# Antibody Fv variants against a Thermoprotei MCM C-terminal domain-containing protein

Target, minichromosome maintenance protein MCM C-terminal domain-containing protein from Thermoprotei: MARRYETVLRCIANGSNSWGRVLRCLEDEEGSTISSSVLHNIITNLEKLSIIKDYEFLDPIYREASKRLKG

Starting Fv, numbered sequentially along each chain: VH: EVQLVQSGAEVKKPGESLKISCKGSGYSFTKLFIGWVRQMPGKGLEWMGIIKIGDSATRYSPSFQGQVTISADKSITTAYLQWSSLKASDTAMYYCARNTYEANSPLAHWGQGTLVTVSS VL: DIVMTQTPLSSPVTLGQPASISCRSSQSVVDDDGINYLYWLQQRPGQPPRLLIYEASKRFSGVPDRFSGSGAGTDFTLKISRVEAEDVGVYYCMQTLQEPVTFGGGTKVEIK

A model of the two together, with the target as the first chain:
């Protein structure tokens, strides 16, 4: 289950380009506070998988697909 | 490797202000989170809050919200913990601790601690 | 807040014998990615804490293999297979799934 991962990807794909912006986007989508540790883990894993770097997609096709992920 | 060095021990009186520091060094300071943890004499650990050095985003424990200020100066990779008016009950050891990026491990490396003593 | 409860409060142990420390959380510390946001720290006398175990069961770099963590959800265990003199100190569990980050009350391991 990777619902938070999908939400984070959609946030980044739609322009959240910093830690704080992604955190706000994710918290708004979930309606609850998200710990710094949880979001750090998600961002780190997405970078290890070479999906993003520094809040940018490495593959623009992946970015466009991520815009379609449901919250 | 980012190592954390904290400022030296402080002896203060009630009502005085204080700002203590936690200086990191390393390659990826913009991805660095610094958490502050209090340990009262003979007691356990209490998380006070956290700051992301790169964008100064902060989160506080509700128990410490409004009681302290966490800030950073990213140009020198330093986080701060600050009181506007110290109380005797603030006497404690204060640790800073940082994440590791590669291991996804929060509070993985700890500074040496700053002992703050507040007494009249 | 997620309350972390450790038992025992004190664990006197004969040198070379095992020690086992329990940590229970008031709520699950597993996120929907299957990761346990549960950690074990060691604080030797007069020293800052150091990380031993992350994600409930993974040994941090430089931690001897006599330390092991197990459990999931709300029930976690730290084991020391053969206690050495350098293992004296206070051990804390910690969760980071929710803020505030919370710690167990600590378990003092000492040589009897």

All structures and binding changes described here were predicted by a computational model, and none was measured.

1. Heavy p.Phe33Leu + light p.Tyr37Met was predicted to diminish binding greatly, so the starting Fv remained the running best. Heavy Phe33 in CDR-H1 had rested against target Trp19 and His40, while light Tyr37 in CDR-L1 had lain against target Val38 and hydrogen-bonded to target Asn41. The mutant could not be placed reliably on the target. Losing either broad aromatic surface may have been responsible.

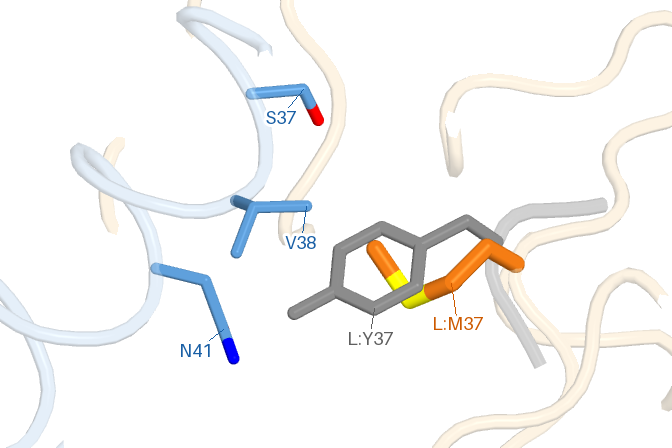
Light p.Tyr37Met overlaid on the earlier pose, with the old side chain gray, the new one orange and target Ser37, Val38 and Asn41 blue. Only one of the repeated predictions is pictured each time, with dashes for its possible hydrogen bonds; only those that persist from model to model count as bonds in the text.

2. Light p.Leu97Thr + light p.Glu99Tyr, both in CDR-L3, sharply diminished predicted binding and was not kept. Light Leu97 had only grazed target Ser35 and Val38, whereas light Glu99 had hydrogen-bonded to the backbone and side chain of target Ser36. No dependable complex emerged, but losing a carboxylate suited to these donors at a helix start seemed the likelier cause.

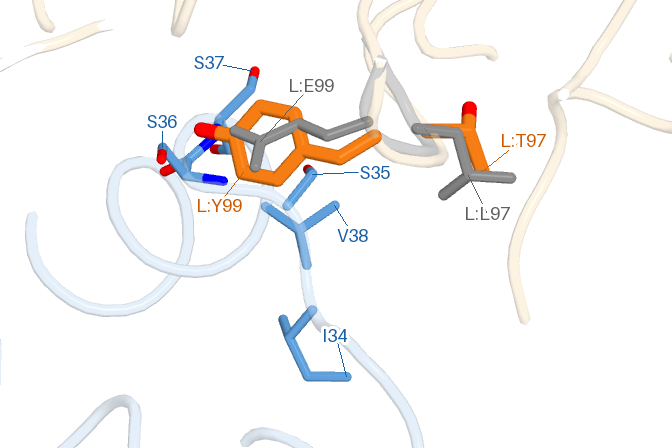
Light p.Leu97Thr + light p.Glu99Tyr overlaid on the earlier pose, beside target Ile34 through Val38.

3. Heavy p.Lys52Gln + light p.Val101Phe was predicted to boost binding greatly and became the running best. In CDR-H2, heavy Gln52 lay against target Trp19 as the lysine had, without the positive charge. In CDR-L3, light Phe101 reached target Ser37, where valine had made no lasting contact, and light Tyr37 also settled against that serine. Removing the charge, filling space or both could have helped.

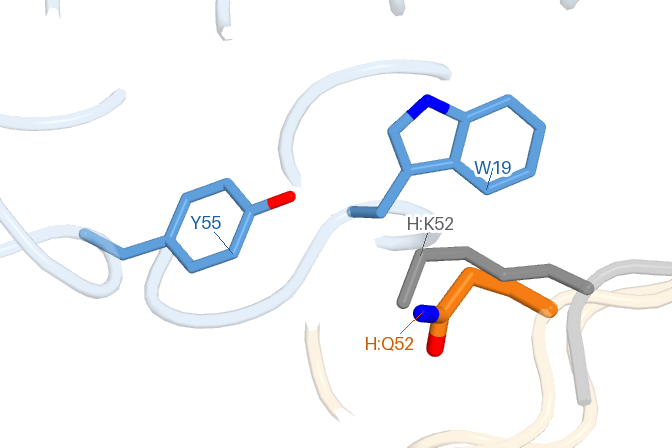
Heavy p.Lys52Gln with target Trp19 and Tyr55.

4. Heavy p.Asn99Asp + light p.Ile35Leu left predicted binding essentially unchanged and was not carried forward. Heavy Asp99 in CDR-H3 preserved the asparagine's hydrogen bond to target His40, and light Leu35 in CDR-L1 stayed as marginal to target Asn41 as isoleucine had been. Both swaps conserved size and contacts, which probably explained the tolerance.

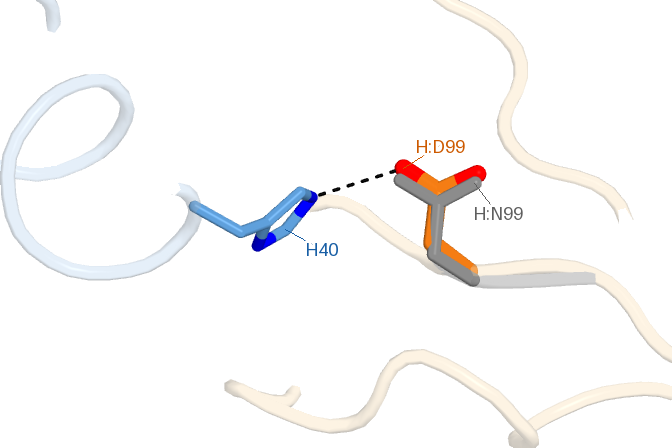
Heavy p.Asn99Asp with target His40.

5. With light p.Asp33Leu + light p.Glu99Tyr, predicted binding was greatly diminished, and the running best stood. Light Asp33 in CDR-L1 had only skirted target Met1, Tyr5 and Asn41, while light Glu99 had held target Ser36 through hydrogen bonds. The mutant's position on the target was uncertain. The tyrosine swap, shared with mutant 2, was the main suspect, although it was never tested alone.

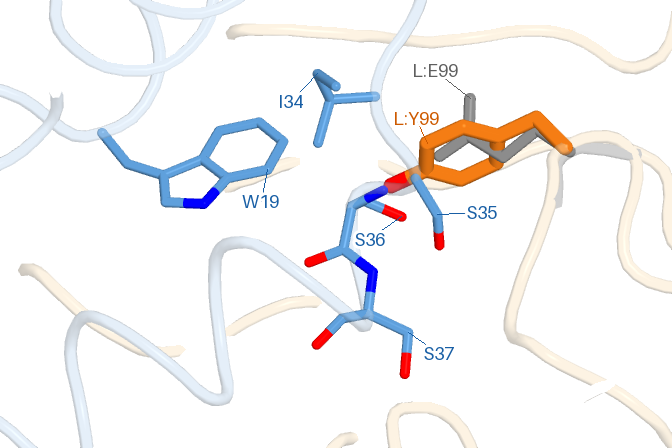
Light p.Glu99Tyr overlaid on the earlier pose, with target Trp19 and Ile34 through Ser37.

6. Light p.Asp31Glu + light p.Asp32Tyr made no appreciable difference to predicted binding and was set aside. Both CDR-L1 aspartates had been at the fringe of the interface. The longer light Glu31 formed a salt bridge with target Arg4, and light Tyr32 leaned on target Met1. Contacts so near the target's N-terminus may have been too exposed or mobile to add much.

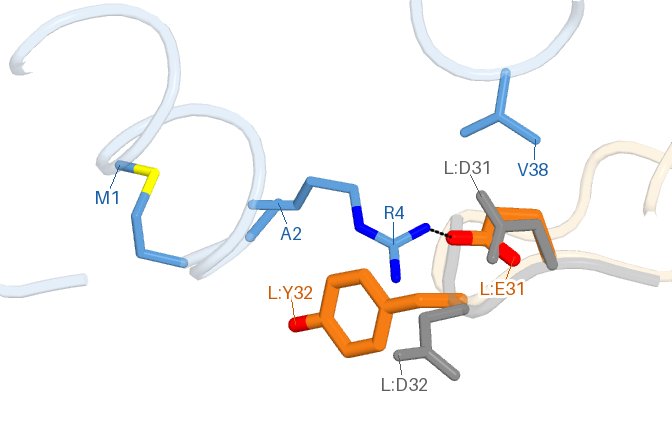
Light p.Asp31Glu + light p.Asp32Tyr with target Met1, Ala2, Arg4 and Val38.

7. Heavy p.Glu102Met + light p.Asp33Phe was predicted to bind about as well as the running best, which was retained. Heavy Met102 in CDR-H3 hydrogen-bonded through its backbone to target Lys48, which glutamate had only brushed. Light Phe33 replaced the aspartate's faint contacts with packing against target Met1, Ala2 and Tyr5. As in mutant 6, covering more of the N-terminal region brought no evident benefit.

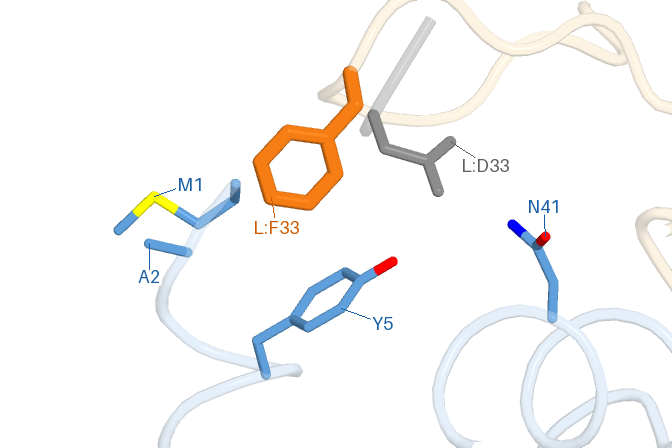
Light p.Asp33Phe with target Met1, Ala2, Tyr5 and Asn41.

8. Heavy p.Phe33Tyr + heavy p.Arg59Leu was predicted to diminish binding and was dropped. Heavy Arg59 in CDR-H2 had lain along target Leu23, formed a salt bridge with target Glu27 and hydrogen-bonded to the backbone of target Ile34. Leucine offered only nonpolar contact with target Trp19 and Leu23. Heavy Tyr33 kept target His40, against which heavy Asn99 now also packed, but lost target Trp19. Either the missing polar bonds or the altered ring contact could have accounted for the decline.

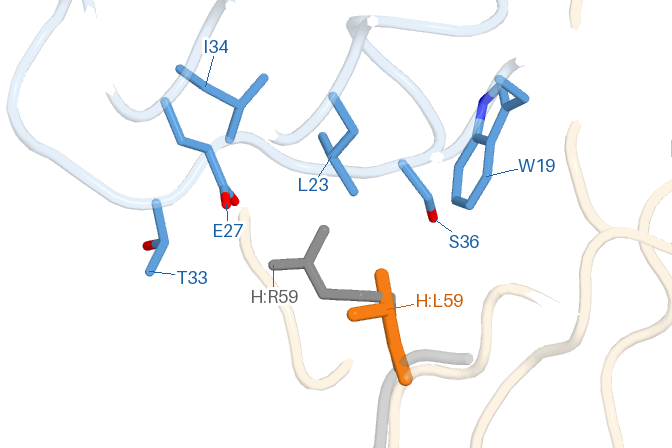
Heavy p.Arg59Leu with target Trp19, Leu23, Glu27 and Ile34.

9. For heavy p.Gln52Tyr + light p.Glu99Leu, the prediction was greatly diminished binding, and neither swap was kept. Heavy Tyr52 still met target Trp19. Light Leu99 touched target Thr33 and Ser35 but could not reproduce the glutamate's hydrogen bonds to target Ser36. Heavy Ala57 also lost target Trp19, and heavy Arg59 lost its bond to the target Ile34 backbone. The result again suggested a need for light Glu99, although a disturbed CDR-H2 may have contributed.

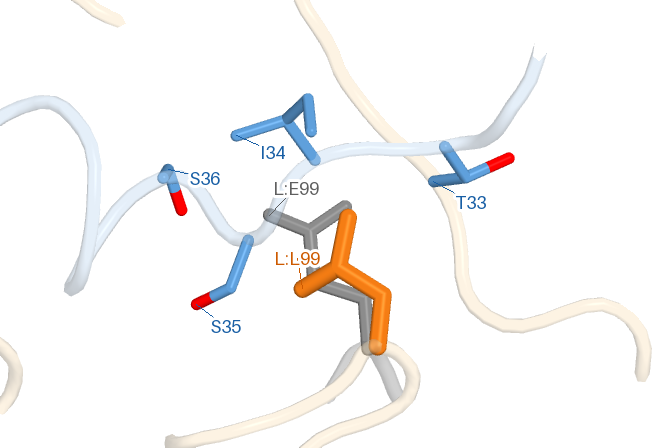
Light p.Glu99Leu with target Thr33, Ile34, Ser35 and Ser36.

10. Heavy p.Asp55Ser + light p.Tyr37Trp severely diminished predicted binding, leaving the running best in place. Heavy Asp55 in CDR-H2 had sat against target Ser18 and hydrogen-bonded to the backbone of target Trp19 and Gly20. Light Tyr37 had contacted target Ser37, Val38 and Asn41. No trustworthy arrangement was obtained for the mutant. Serine may have been too short for the backbone bonds, or tryptophan too bulky against the helix.

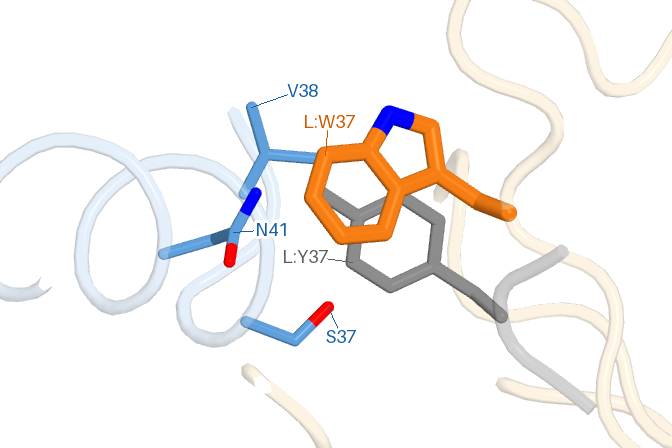
Light p.Tyr37Trp overlaid on the earlier pose, with target Ser37, Val38 and Asn41.

11. Heavy p.Pro106Leu was predicted to boost binding and was incorporated into the running best. Proline at this CDR-H3 position had scarcely reached target Ser37, whereas leucine fitted against target Ser36, Ser37 and His40. As the only swap, it accounted for the gain, probably by filling space along the helix with a longer nonpolar side chain. Release of proline's backbone constraint may also have helped.

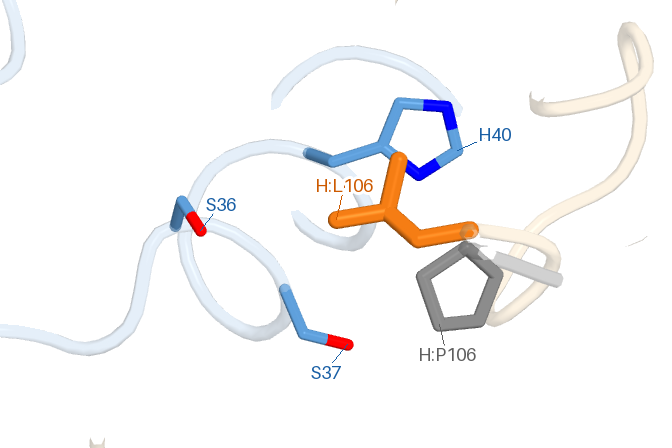
Heavy p.Pro106Leu with target Ser36, Ser37 and His40.

12. Heavy p.Asp55Gln + light p.Asp33Met diminished predicted binding and was discarded. Heavy Gln55 kept the hydrogen bond to the target Gly20 backbone but lost those to target Ser18 and the target Trp19 backbone. Light Met33 lay against target Ala2 and Tyr5 instead of Met1. Because light position 33 had accepted phenylalanine in mutant 7, the loss of the compact heavy-chain carboxylate was the more plausible cause.

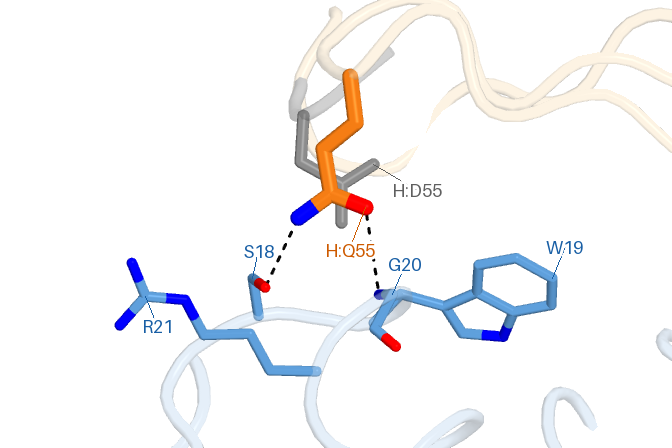
Heavy p.Asp55Gln with target Ser18, Trp19, Gly20 and Arg21.

13. After light p.Phe101Asp, predicted binding was about the same, and the running best kept phenylalanine. Aspartate gave up the ring's contact with target Ser37 and found no stable partner, while the backbone of light Leu97 gained a hydrogen bond to target Ser35. The ring thus appeared dispensable here, perhaps because that bond compensated or because heavy Leu106 now covered target Ser37. Its contribution to mutant 3 remained unresolved.

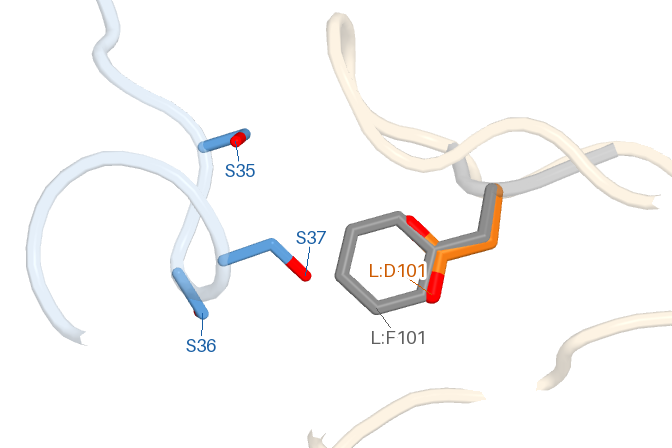
Light p.Phe101Asp with target Ser35, Ser36 and Ser37.

14. Heavy p.Thr100Asp + light p.Asp33Thr boosted predicted binding, and both swaps were carried forward. Neither new side chain engaged the target much. Heavy Asp100, like threonine, only grazed target His40, and light Thr33 traded packing against target Met1 for glancing contact with target Ala2 and Tyr5. Elsewhere in CDR-H3, the backbones of heavy Tyr101 and Glu102 gained hydrogen bonds to target Lys48, and heavy Asn104 bonded to target Asn45. The benefit may therefore have come indirectly, from a better-seated loop, and could not be assigned to either swap.

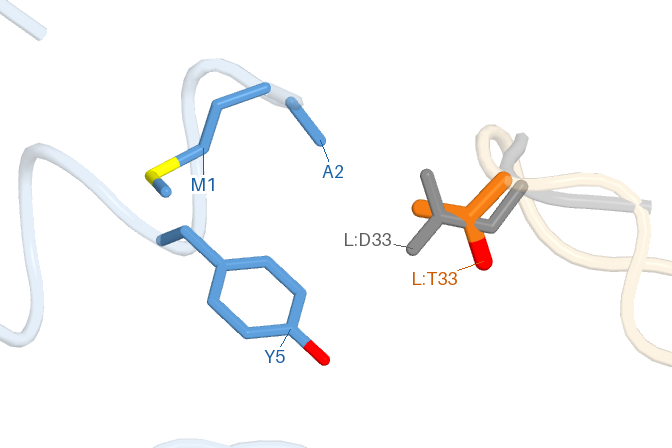
Light p.Asp33Thr with target Met1, Ala2 and Tyr5.

15. Light p.Tyr37Leu was predicted to leave binding roughly unaltered and was not adopted. Tyrosine had covered target Ser37, Val38 and Asn41, hydrogen-bonding to the last, while leucine only skimmed them. New packing of heavy Asn104 against target Asn41 and light Thr33 against target Tyr5 may have compensated. Tyrosine was evidently not required in this background, which raised suspicion of the heavy-chain swaps in mutants 1 and 10 without clearing methionine or tryptophan.

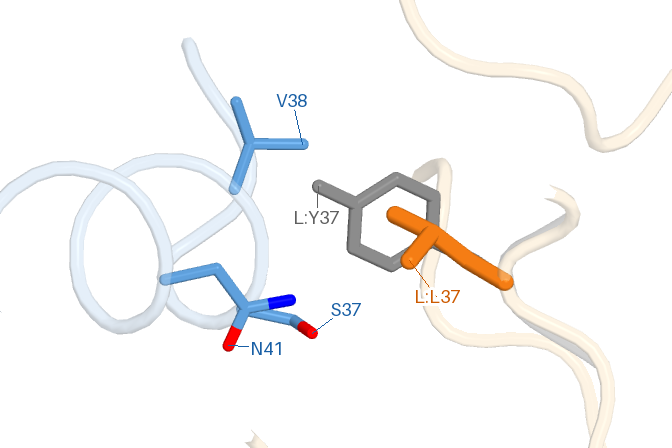
Light p.Tyr37Leu with target Ser37, Val38 and Asn41.

16. Heavy p.Arg59Trp + light p.Ile35Tyr was predicted to diminish binding greatly and was rejected. Heavy Trp59 spread over target Trp19, Leu23 and Ser36 but lacked the arginine's bonds to target Glu27 and Ile34. Light Tyr35 met target Asn41 more fully than isoleucine had. A backbone hydrogen bond from light Thr96 moved from target Ser35 to Ser37, and light Leu97 took over at target Ser35. Together with mutant 8, this suggested that nonpolar packing could not replace the arginine's polar bonds, though both mutants carried a second swap.

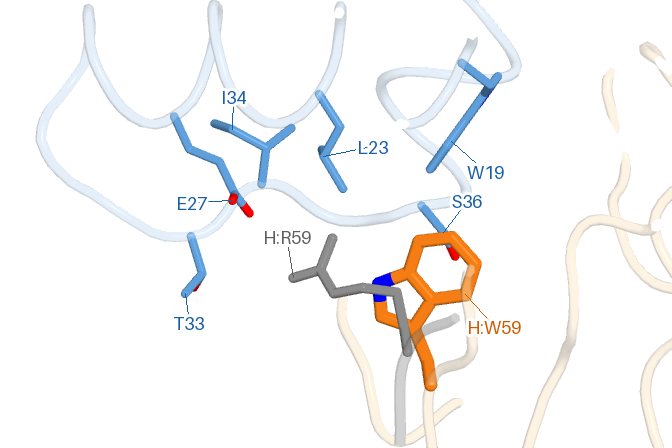
Heavy p.Arg59Trp with target Trp19, Leu23, Glu27, Ile34 and Ser36.

17. With heavy p.Asp55Thr, predicted binding was diminished, so aspartate was retained. Threonine lost the hydrogen bonds to the backbone of target Trp19 and Gly20 and made only faint contact with target Ser18. This single swap supported the reading of mutants 10 and 12: a short carboxylate probably suited the free backbone amides at this helix start better than neutral polar side chains did.

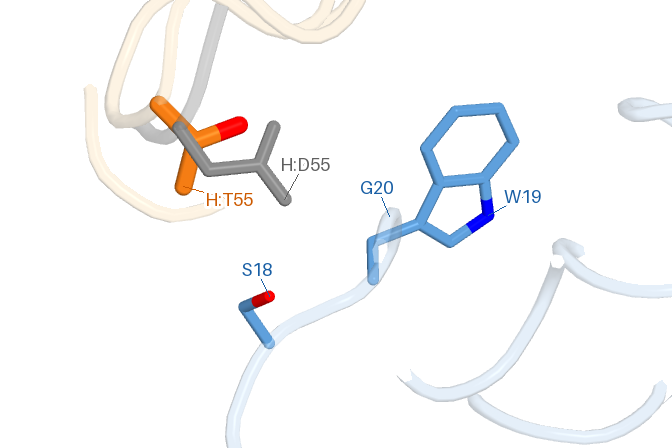
Heavy p.Asp55Thr with target Ser18, Trp19 and Gly20.

The best design overall was mutant 14, predicted to bind far better than the starting Fv. It carried heavy p.Lys52Gln + heavy p.Thr100Asp + heavy p.Pro106Leu + light p.Asp33Thr + light p.Val101Phe, and its interface was modelled with confidence.

Final Fv: VH: EVQLVQSGAEVKKPGESLKISCKGSGYSFTKLFIGWVRQMPGKGLEWMGIIQIGDSATRYSPSFQGQVTISADKSITTAYLQWSSLKASDTAMYYCARNDYEANSLLAHWGQGTLVTVSS VL: DIVMTQTPLSSPVTLGQPASISCRSSQSVVDDTGINYLYWLQQRPGQPPRLLIYEASKRFSGVPDRFSGSGAGTDFTLKISRVEAEDVGVYYCMQTLQEPFTFGGGTKVEIK

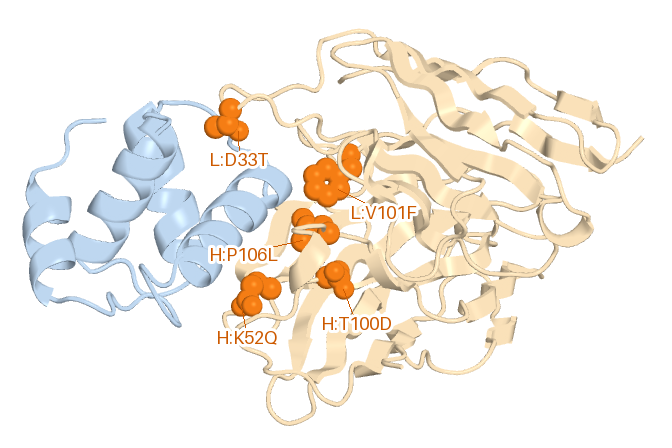
The whole final complex, with the target pale blue, the binder pale orange and side chains that differ from the start as orange spheres.

The predictions favored a binder with well-matched polar anchors: heavy Asp55 at the backbone of target Trp19 and Gly20, heavy Arg59 at target Glu27 and Ile34, and light Glu99 at target Ser36. Every mutant that replaced one of these had weaker predicted binding, although only heavy Asp55 was tested alone. Between the anchors, the predictions favored nonpolar filling by heavy Leu106 against target Ser36, Ser37 and His40. The preferred design also placed heavy Phe33 and a neutral heavy Gln52 against target Trp19, with CDR-H3 hydrogen-bonded to target His40, Asn45 and Lys48. Light positions 37 and 101 each tolerated a smaller side chain once heavy Leu106 was present, and extra contacts near the target's N-terminus offered no evident gain. The swaps to avoid were those that traded a charged anchor for a neutral or bulky hydrophobic side chain and, less certainly, those that replaced heavy Phe33.